Designing a nanobody against a DUF5666 domain-containing protein

The starting design is a 117-residue nanobody, modelled with its CDRs and part of its framework lying against the strands and loops of a DUF5666 domain-containing protein from an Acidobacteriota bacterium.

Target: MKLRWIVFLLAVLATLPAFAHGDKKHVIGTIEKISPESVTVKTEDGKSVDVKLAATTAYVTKDRKPAKFSDVAVGQRVVIHATSKGADLIADEVQYAPAGAGAKSGG

Starting nanobody: QVQLVESGGGLVQSGDSLRLSCTASGRTFSLGIMGWYRQAPGKRRELVADIETDGSPYYADSVKGRFTISRDNTKDTVYLQMNSLKPEDTAVYYCNAFDSVIFDNYWGKGTQVTVSS

Co-folded model of the target and the binder:
Amino acid sequence: MKLRWIVFLLAVLATLPAFAHGDKKHVIGTIEKISPESVTVKTEDGKSVDVKLAATTAYVTKDRKPAKFSDVAVGQRVVIHATSKGADLIADEVQYAPAGAGAKSGG
Amino acid sequence: QVQLVESGGGLVQSGDSLRLSCTASGRTFSLGIMGWYRQAPGKRRELVADIETDGSPYYADSVKGRFTISRDNTKDTVYLQMNSLKPEDTAVYYCNAFDSVIFDNYWGKGTQVTVSS
């Protein structure tokens, strides 16, 4: 009786491989460079962070309306939700504000 | 307009724990990602941790496993539980919140954390 096979069952049930906690990274800043393959963002800690763009990358405005890569430009404020793959950051979503987004007080 | 106010900083010994809190006030309905940055003397300000509105966290490698970020959206408050503190964690810790209306960040004035050996 009884405890040893129960412990074995519990160990099996403790593994839930269906959730991939990909390292999500929020890249917030101002676009310094952009190309069809990547975007460079000057972040709040003063670093320039390169994020790769994929065919699956979604583009939205700050109001979350659909947009295109061609709507995104240097100088815009941006929030990028990215997934880390090795040394690379791959953009899942690029949310941007139109030109003139720098009308905010820095505080 | 939004104001961020940090609390919980102080002087502690190596190995101690501290819990930082940051409460947002004002027009907070459009706040999204909240988090913590730190700046040590002579160093660039660096991201420590941030957290989405849904509770999804991100941590810098230097603090993974020691620090835990959480938020209470009913109180517009973000917390940083800092365990196993080291002298290299000594810095001013700044609360940060992204606001989707202005599409930019608000910053707190910072709270000093000092870890003596």

Numbering runs sequentially along each chain, without an antibody scheme. All structures and binding effects here are computed estimates that experiments would have to confirm.

In the binder's CDR3, Phe103 nestles among the target's Lys62, Arg77, Val78, Val79, Gln95, Tyr96 and Ala97, while Phe98 rests on target Ile28 and Val79. From CDR2, Asp50, Glu52 and Tyr58 make hydrogen bonds along a patch formed by target Lys25, His26 and His81. The framework's Tyr37, Arg45 and Trp107 gather around target Glu44.

Trial 1. Think of Y58D as a neutral mutation for predicted binding. The CDR2 tyrosine lies against target Lys25 and hydrogen-bonds to it; the aspartate keeps the packing and forms a salt bridge. One reasonable partner for a lysine seems to replace another, and the starting design remains the incumbent.

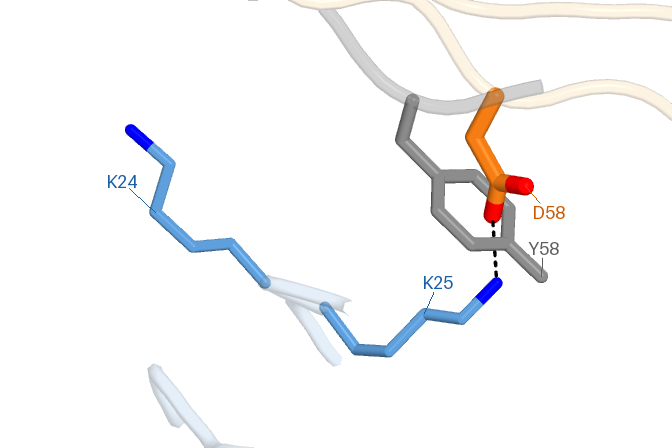
Y58D beside target Lys24 and Lys25, with the old side chain in gray, the new one in orange and target residues in blue. Here and below, any dashes link polar atoms that lie close in one sampled model; the text counts only contacts that most of the models share.

Trial 2. Against the incumbent, I33E with F103D likely loses heavily on binding. Ile33 in CDR1 touches target His26, and Phe103 fills its broad site around target Val79 and Tyr96. With both made acidic, the binder cannot be placed reliably. Losing nonpolar packing is a plausible cause, but the two effects cannot be separated, and neither mutation is kept.

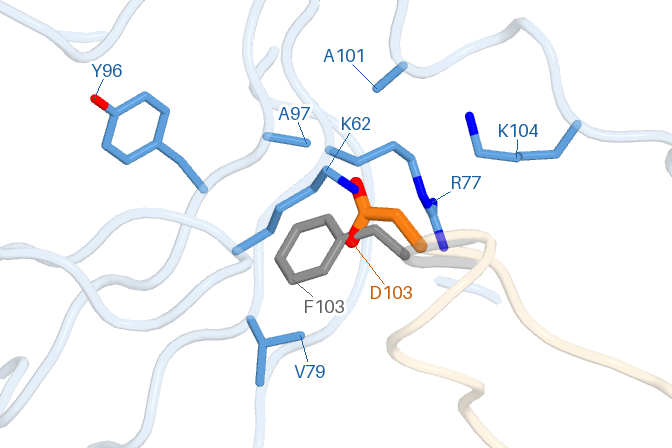
F103D laid onto the earlier pose, among target residues including Lys62, Arg77, Val79 and Tyr96.

Trial 3. I102T is worth a look, because it sharply impairs predicted binding. Ile102 in CDR3 has no persistent target contact, yet threonine leaves the pose uncertain, so the contacts offer no explanation. The loop may need a larger, more hydrophobic side chain here. Isoleucine stays.

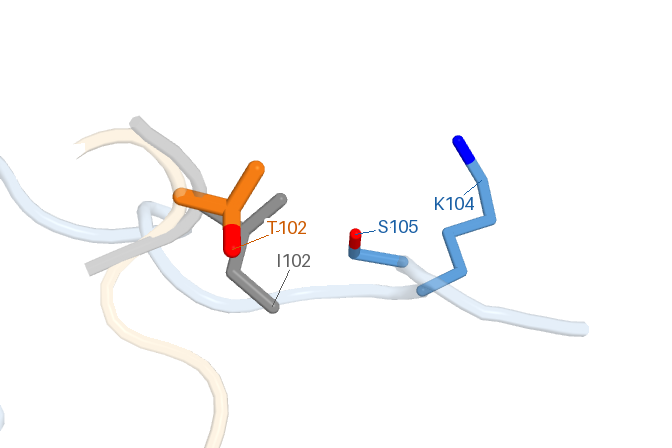
I102T with target Lys104 and Ser105.

Trial 4. Swapping in G32K is expected to leave the nanobody a weaker binder. Gly32 in CDR1 makes no lasting contact, and the lysine variant has no dependable pose. Glycine allows backbone shapes that other residues resist, which might matter here. The incumbent stands.

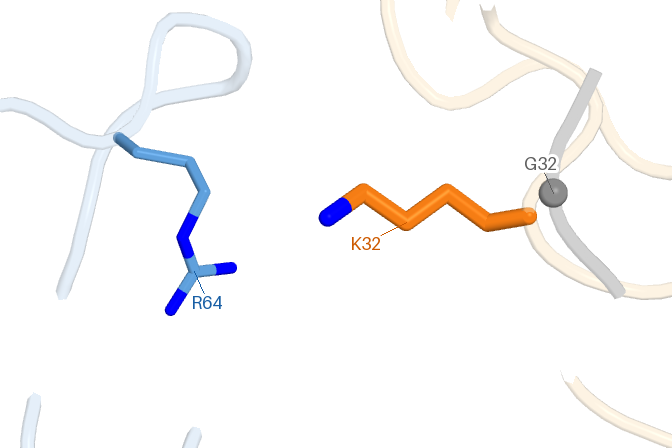
G32K laid onto the earlier pose, with target Arg64.

Trial 5. With E52L and F103W in place, modelled binding is weaker than for the incumbent. Leucine cannot make the hydrogen bonds that binder Glu52 forms with target His26 and His81, and tryptophan may be too large for the Phe103 site. Either could account for the unresolved pose, and both are dropped.

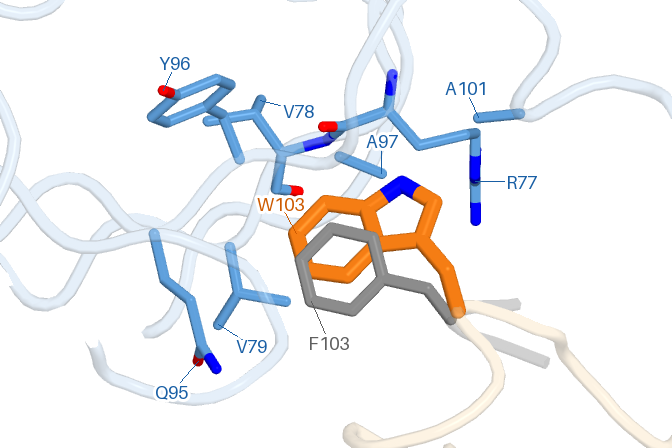
F103W laid onto the earlier pose, among target residues including Arg77, Val79, Gln95 and Tyr96.

Trial 6. The predicted effect of I102Y on affinity is beneficial. Neither residue holds a steady target contact; the pose shifts, and binder Tyr58 loses its hydrogen bond to target Lys25. These contacts do not explain the gain, although it fits a preference for bulk at this CDR3 position. The variant becomes the incumbent.

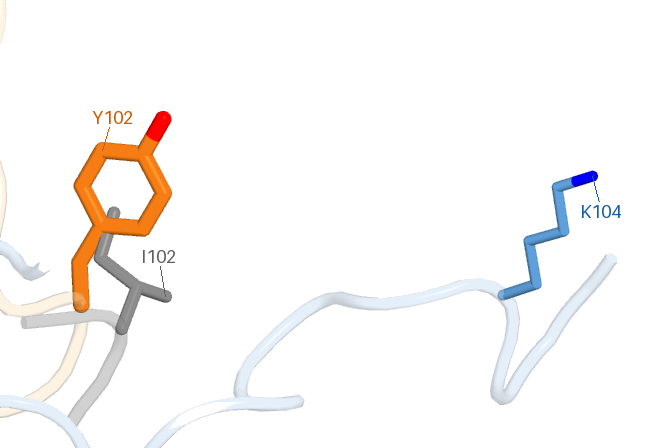
I102Y with target Lys104.

Trial 7. Think of F98L with Y102T as a major downgrade to predicted binding. The pair shrinks the binder's contact residue for target Ile28 and Val79 and removes the new tyrosine, and no reliable pose emerges. Threonine at 102 is already costly alone, so this says little about Leu98. Neither mutation is retained.

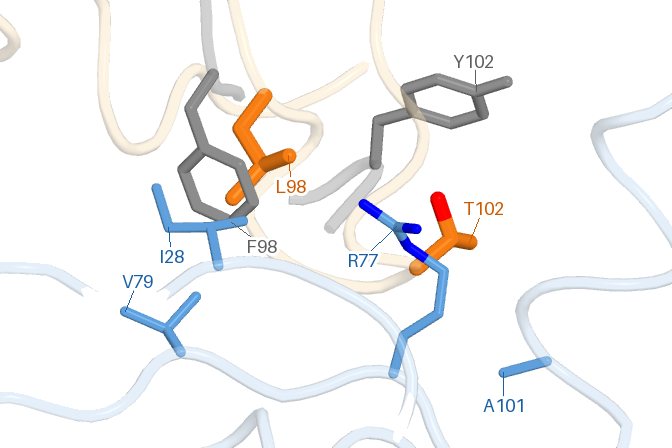
F98L and Y102T with target Ile28, Arg77, Val79 and Ala101.

Trial 8. Against the incumbent, V101G with Y102T likely loses by a wide margin on binding. Binder Val101 hydrogen-bonds through its backbone to target Lys62. Glycine could do the same, but might loosen CDR3. The pose is again uncertain, and with Thr102 present the glycine cannot be judged separately. The incumbent holds.

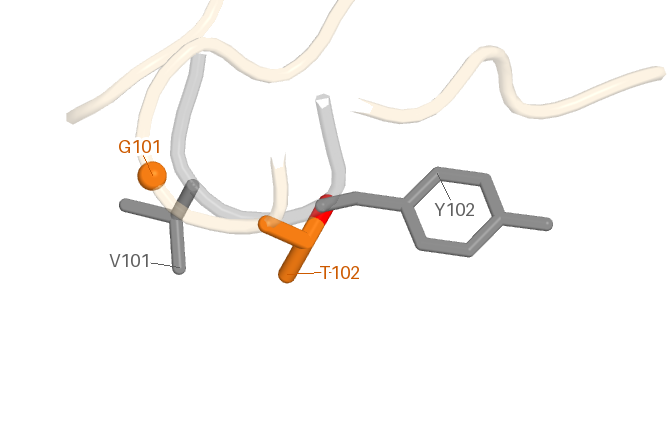
V101G and Y102T, with no target residue close enough to draw.

Trial 9. G32K, now on the Tyr102 background, is worth a look, because it severely impairs predicted binding. As before, a glycine without steady contacts gives way to a lysine and the binder's placement becomes doubtful. Seeing this on two backgrounds suggests that CDR1 needs either the small size or the flexibility of Gly32, which stays.

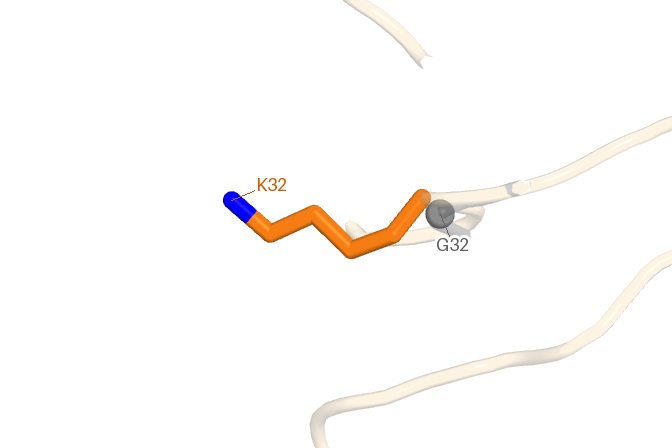
G32K laid onto the earlier pose, with no target residue close enough to draw.

Trial 10. Swapping in Y58D and F98L should leave the nanobody a stronger binder, by prediction. The pose shifts: where binder Tyr58 lies on target His21 and Lys24, Asp58 packs against target Lys25 and His26, forming a salt bridge to the lysine and a hydrogen bond to the histidine's backbone. Leu98 keeps target Ile28 but lets go of Val79. Binder Ile33 also reaches that isoleucine, Asp50 takes over from Glu52 in hydrogen-bonding target His26, and binder Asp104 is no longer close to the like-charged target Glu44. The Val101 backbone bond to target Lys62 is lost. The gain may come from this overall reseating, and neither mutation is tested alone on this background. Both enter the incumbent.

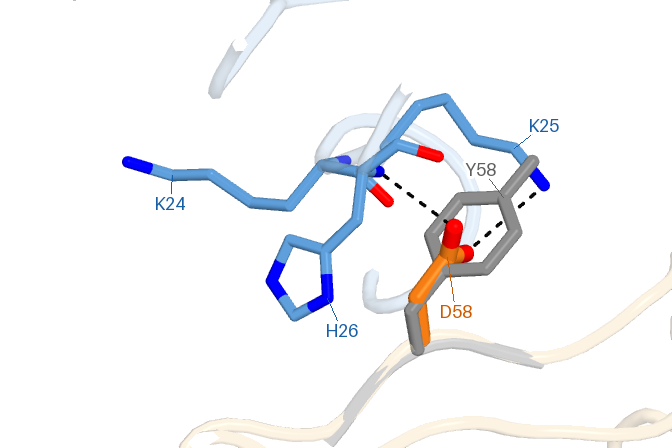
Y58D with target Lys24, Lys25 and His26, the old binder laid onto the new pose.

Trial 11. With L98Y in place, predicted binding is far weaker than for the incumbent. Binder Leu98 sits on target Ile28, whereas tyrosine yields no trustworthy pose. Since phenylalanine is accommodated in earlier designs, the hydroxyl may be the problem, or the shifted pose may leave less room for a ring. Leucine stays.

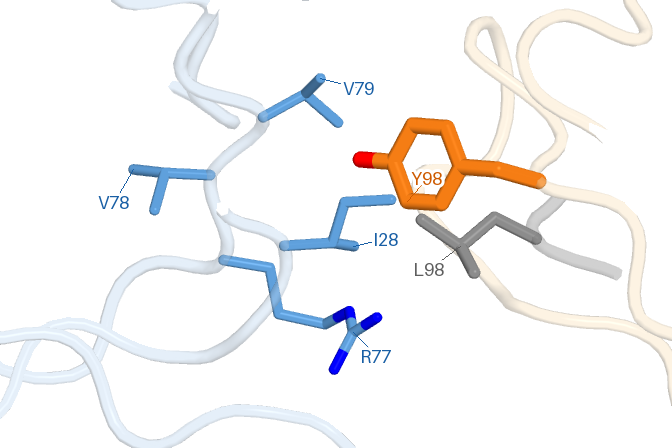
L98Y with target Ile28, Arg77, Val78 and Val79.

Trial 12. The expected effect of Y102R on affinity is strongly detrimental. In the current pose, binder Tyr102 packs against target Pro98 and Ala101. Arginine gives this up and brings a positive charge near target Lys104. Contacts rearrange elsewhere too: binder Val101 regains its bond to target Lys62, but Leu98 leaves target Ile28. Bulk alone seems insufficient at 102, which appears to favor an uncharged, largely hydrophobic group. Tyrosine is retained.

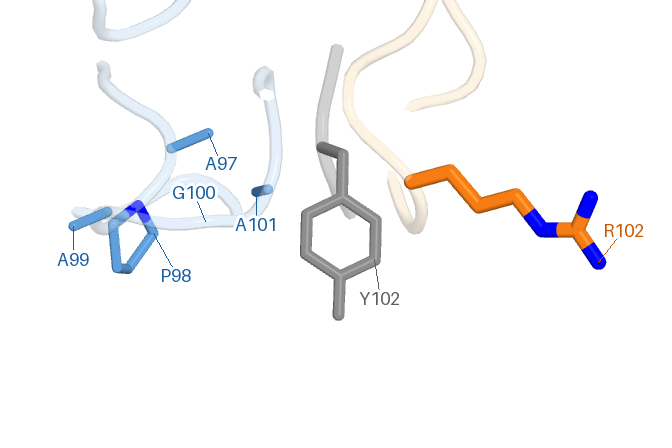
Y102R beside the target stretch from Ala97 to Ala101.

Trial 13. Think of S56D as an upgrade to predicted binding. Ser56 in CDR2 only grazes target His26, while aspartate hydrogen-bonds to it. A carboxylate is a good acceptor for a histidine NH, and probably suits a patch that also carries lysines. Asp56 joins the incumbent.

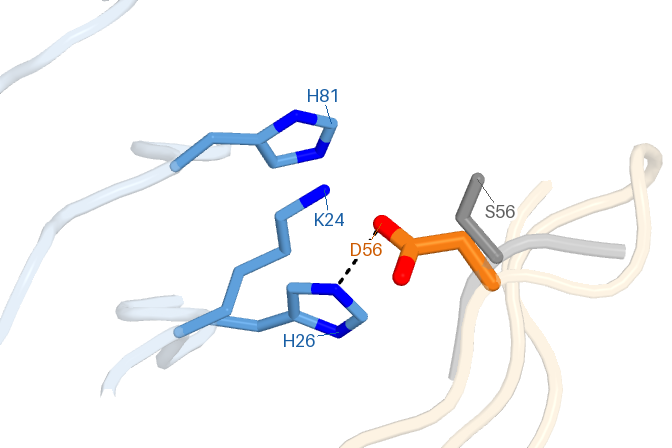
S56D with target Lys24, His26 and His81.

Trial 14. Against the incumbent, L98E likely loses badly on binding. The glutamate forms salt bridges with target Lys62 and Arg77, but abandons the leucine's packing on target Ile28. Binder Ile33 and Asp50 pick up some packing, while Tyr102 loses target Pro98 and Phe103 loses target Val79. The salt bridges apparently cannot repay the disturbed CDR3 packing and the cost of stripping water from a charge. Leu98 remains.

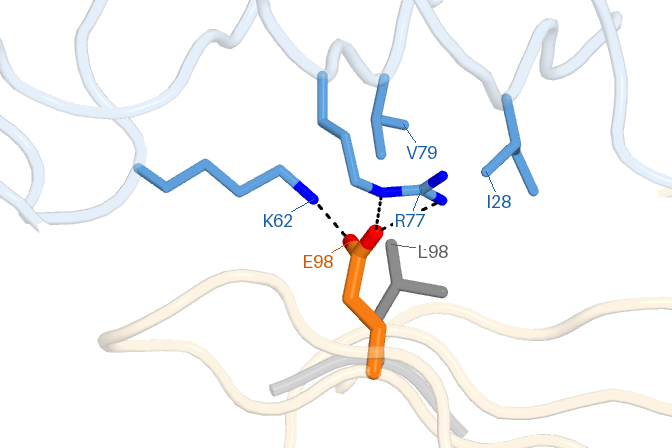
L98E with target Ile28, Lys62, Arg77 and Val79.

Trial 15. V101E is worth a look, because it scarcely moves predicted binding. Both side chains pack on target Lys62, and glutamate adds a salt bridge. Water may compete well enough for these charges to cancel the benefit. The incumbent keeps its valine.

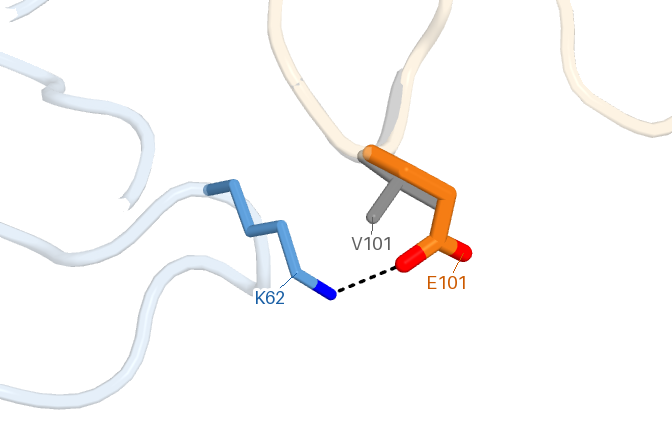
V101E with target Lys62.

Trial 16. Swapping in Y106I is predicted to leave the nanobody a much weaker binder. Neither side chain engages the target steadily, yet binder Leu98, Val101 and Tyr102 lose their packing on target Ile28, Lys62 and Pro98, respectively. This suggests that Tyr106 supports the shape of CDR3, and it is kept.

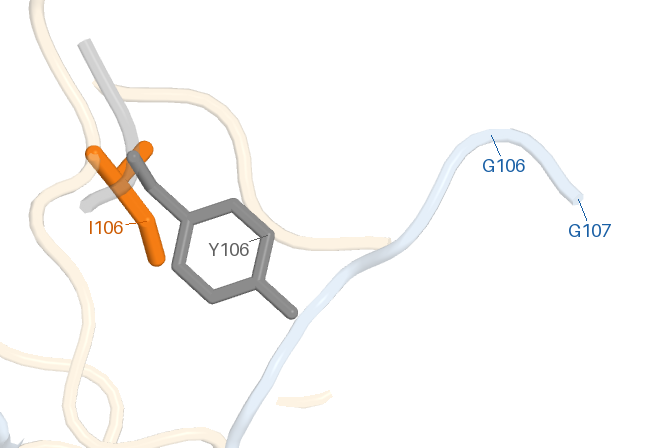
Y106I with target Gly106 and Gly107.

Trial 17. With D104A in place, modelled binding is about the same as for the incumbent. Binder Asp104 merely brushes target Arg77, Ala101 and Gly102, and alanine makes no lasting contact. The carboxylate seems to contribute little in this pose, and the incumbent is unchanged.

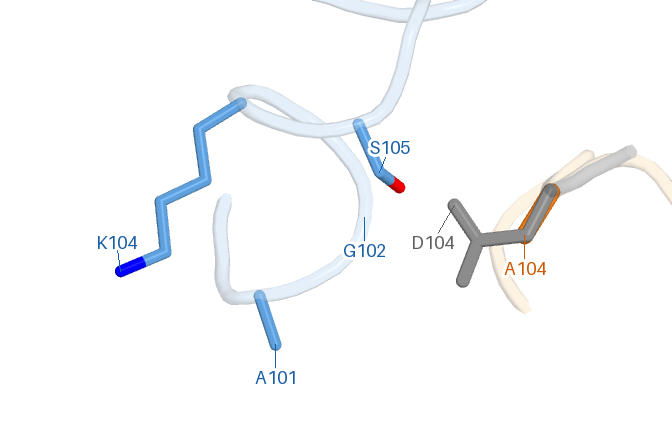
D104A with target Ala101, Gly102, Lys104 and Ser105.

The best design overall is that of trial 13, carrying S56D, Y58D, F98L and I102Y. Its interface is modelled with confidence, and its predicted binding is far better than that of the starting design.

Final nanobody: QVQLVESGGGLVQSGDSLRLSCTASGRTFSLGIMGWYRQAPGKRRELVADIETDGDPDYADSVKGRFTISRDNTKDTVYLQMNSLKPEDTAVYYCNALDSVYFDNYWGKGTQVTVSS

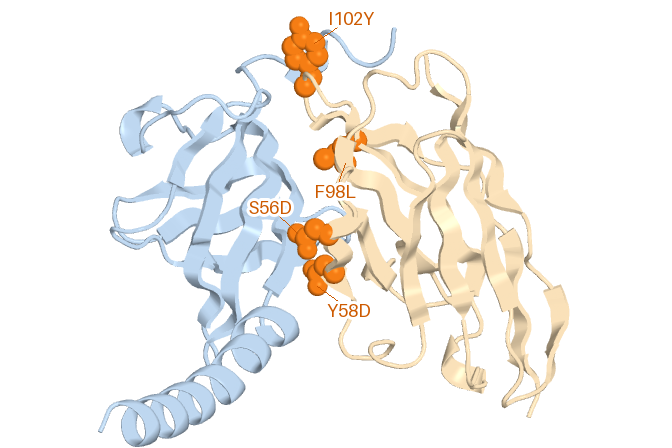
The final complex, with the target in pale blue, the binder in pale orange and side chains that differ from the start as orange spheres.

The predictions favor a binder with an acidic CDR2 and a well-packed, largely hydrophobic CDR3. In CDR2, Asp50, Glu52, Asp56 and Asp58 meet the target's Lys25, His26 and His81. In CDR3, they favor Phe103 in the site around target Val79 and Tyr96, a nonpolar residue such as Leu98 on target Ile28, and Tyr102 against target Pro98 and Ala101. Binder Ile33 adds packing on target His26 and Ile28, while Tyr37, Arg45, Asn105 and Trp107 surround target Glu44, though none of these is tested alone.

Binder positions 101 and 104 tolerate the substitutions tried singly, whereas Gly32 and Tyr106 appear worth preserving despite having no steady target contact. The predictions argue against threonine or arginine at 102, tyrosine or glutamate at 98, and, more broadly, trading hydrophobic packing for salt bridges.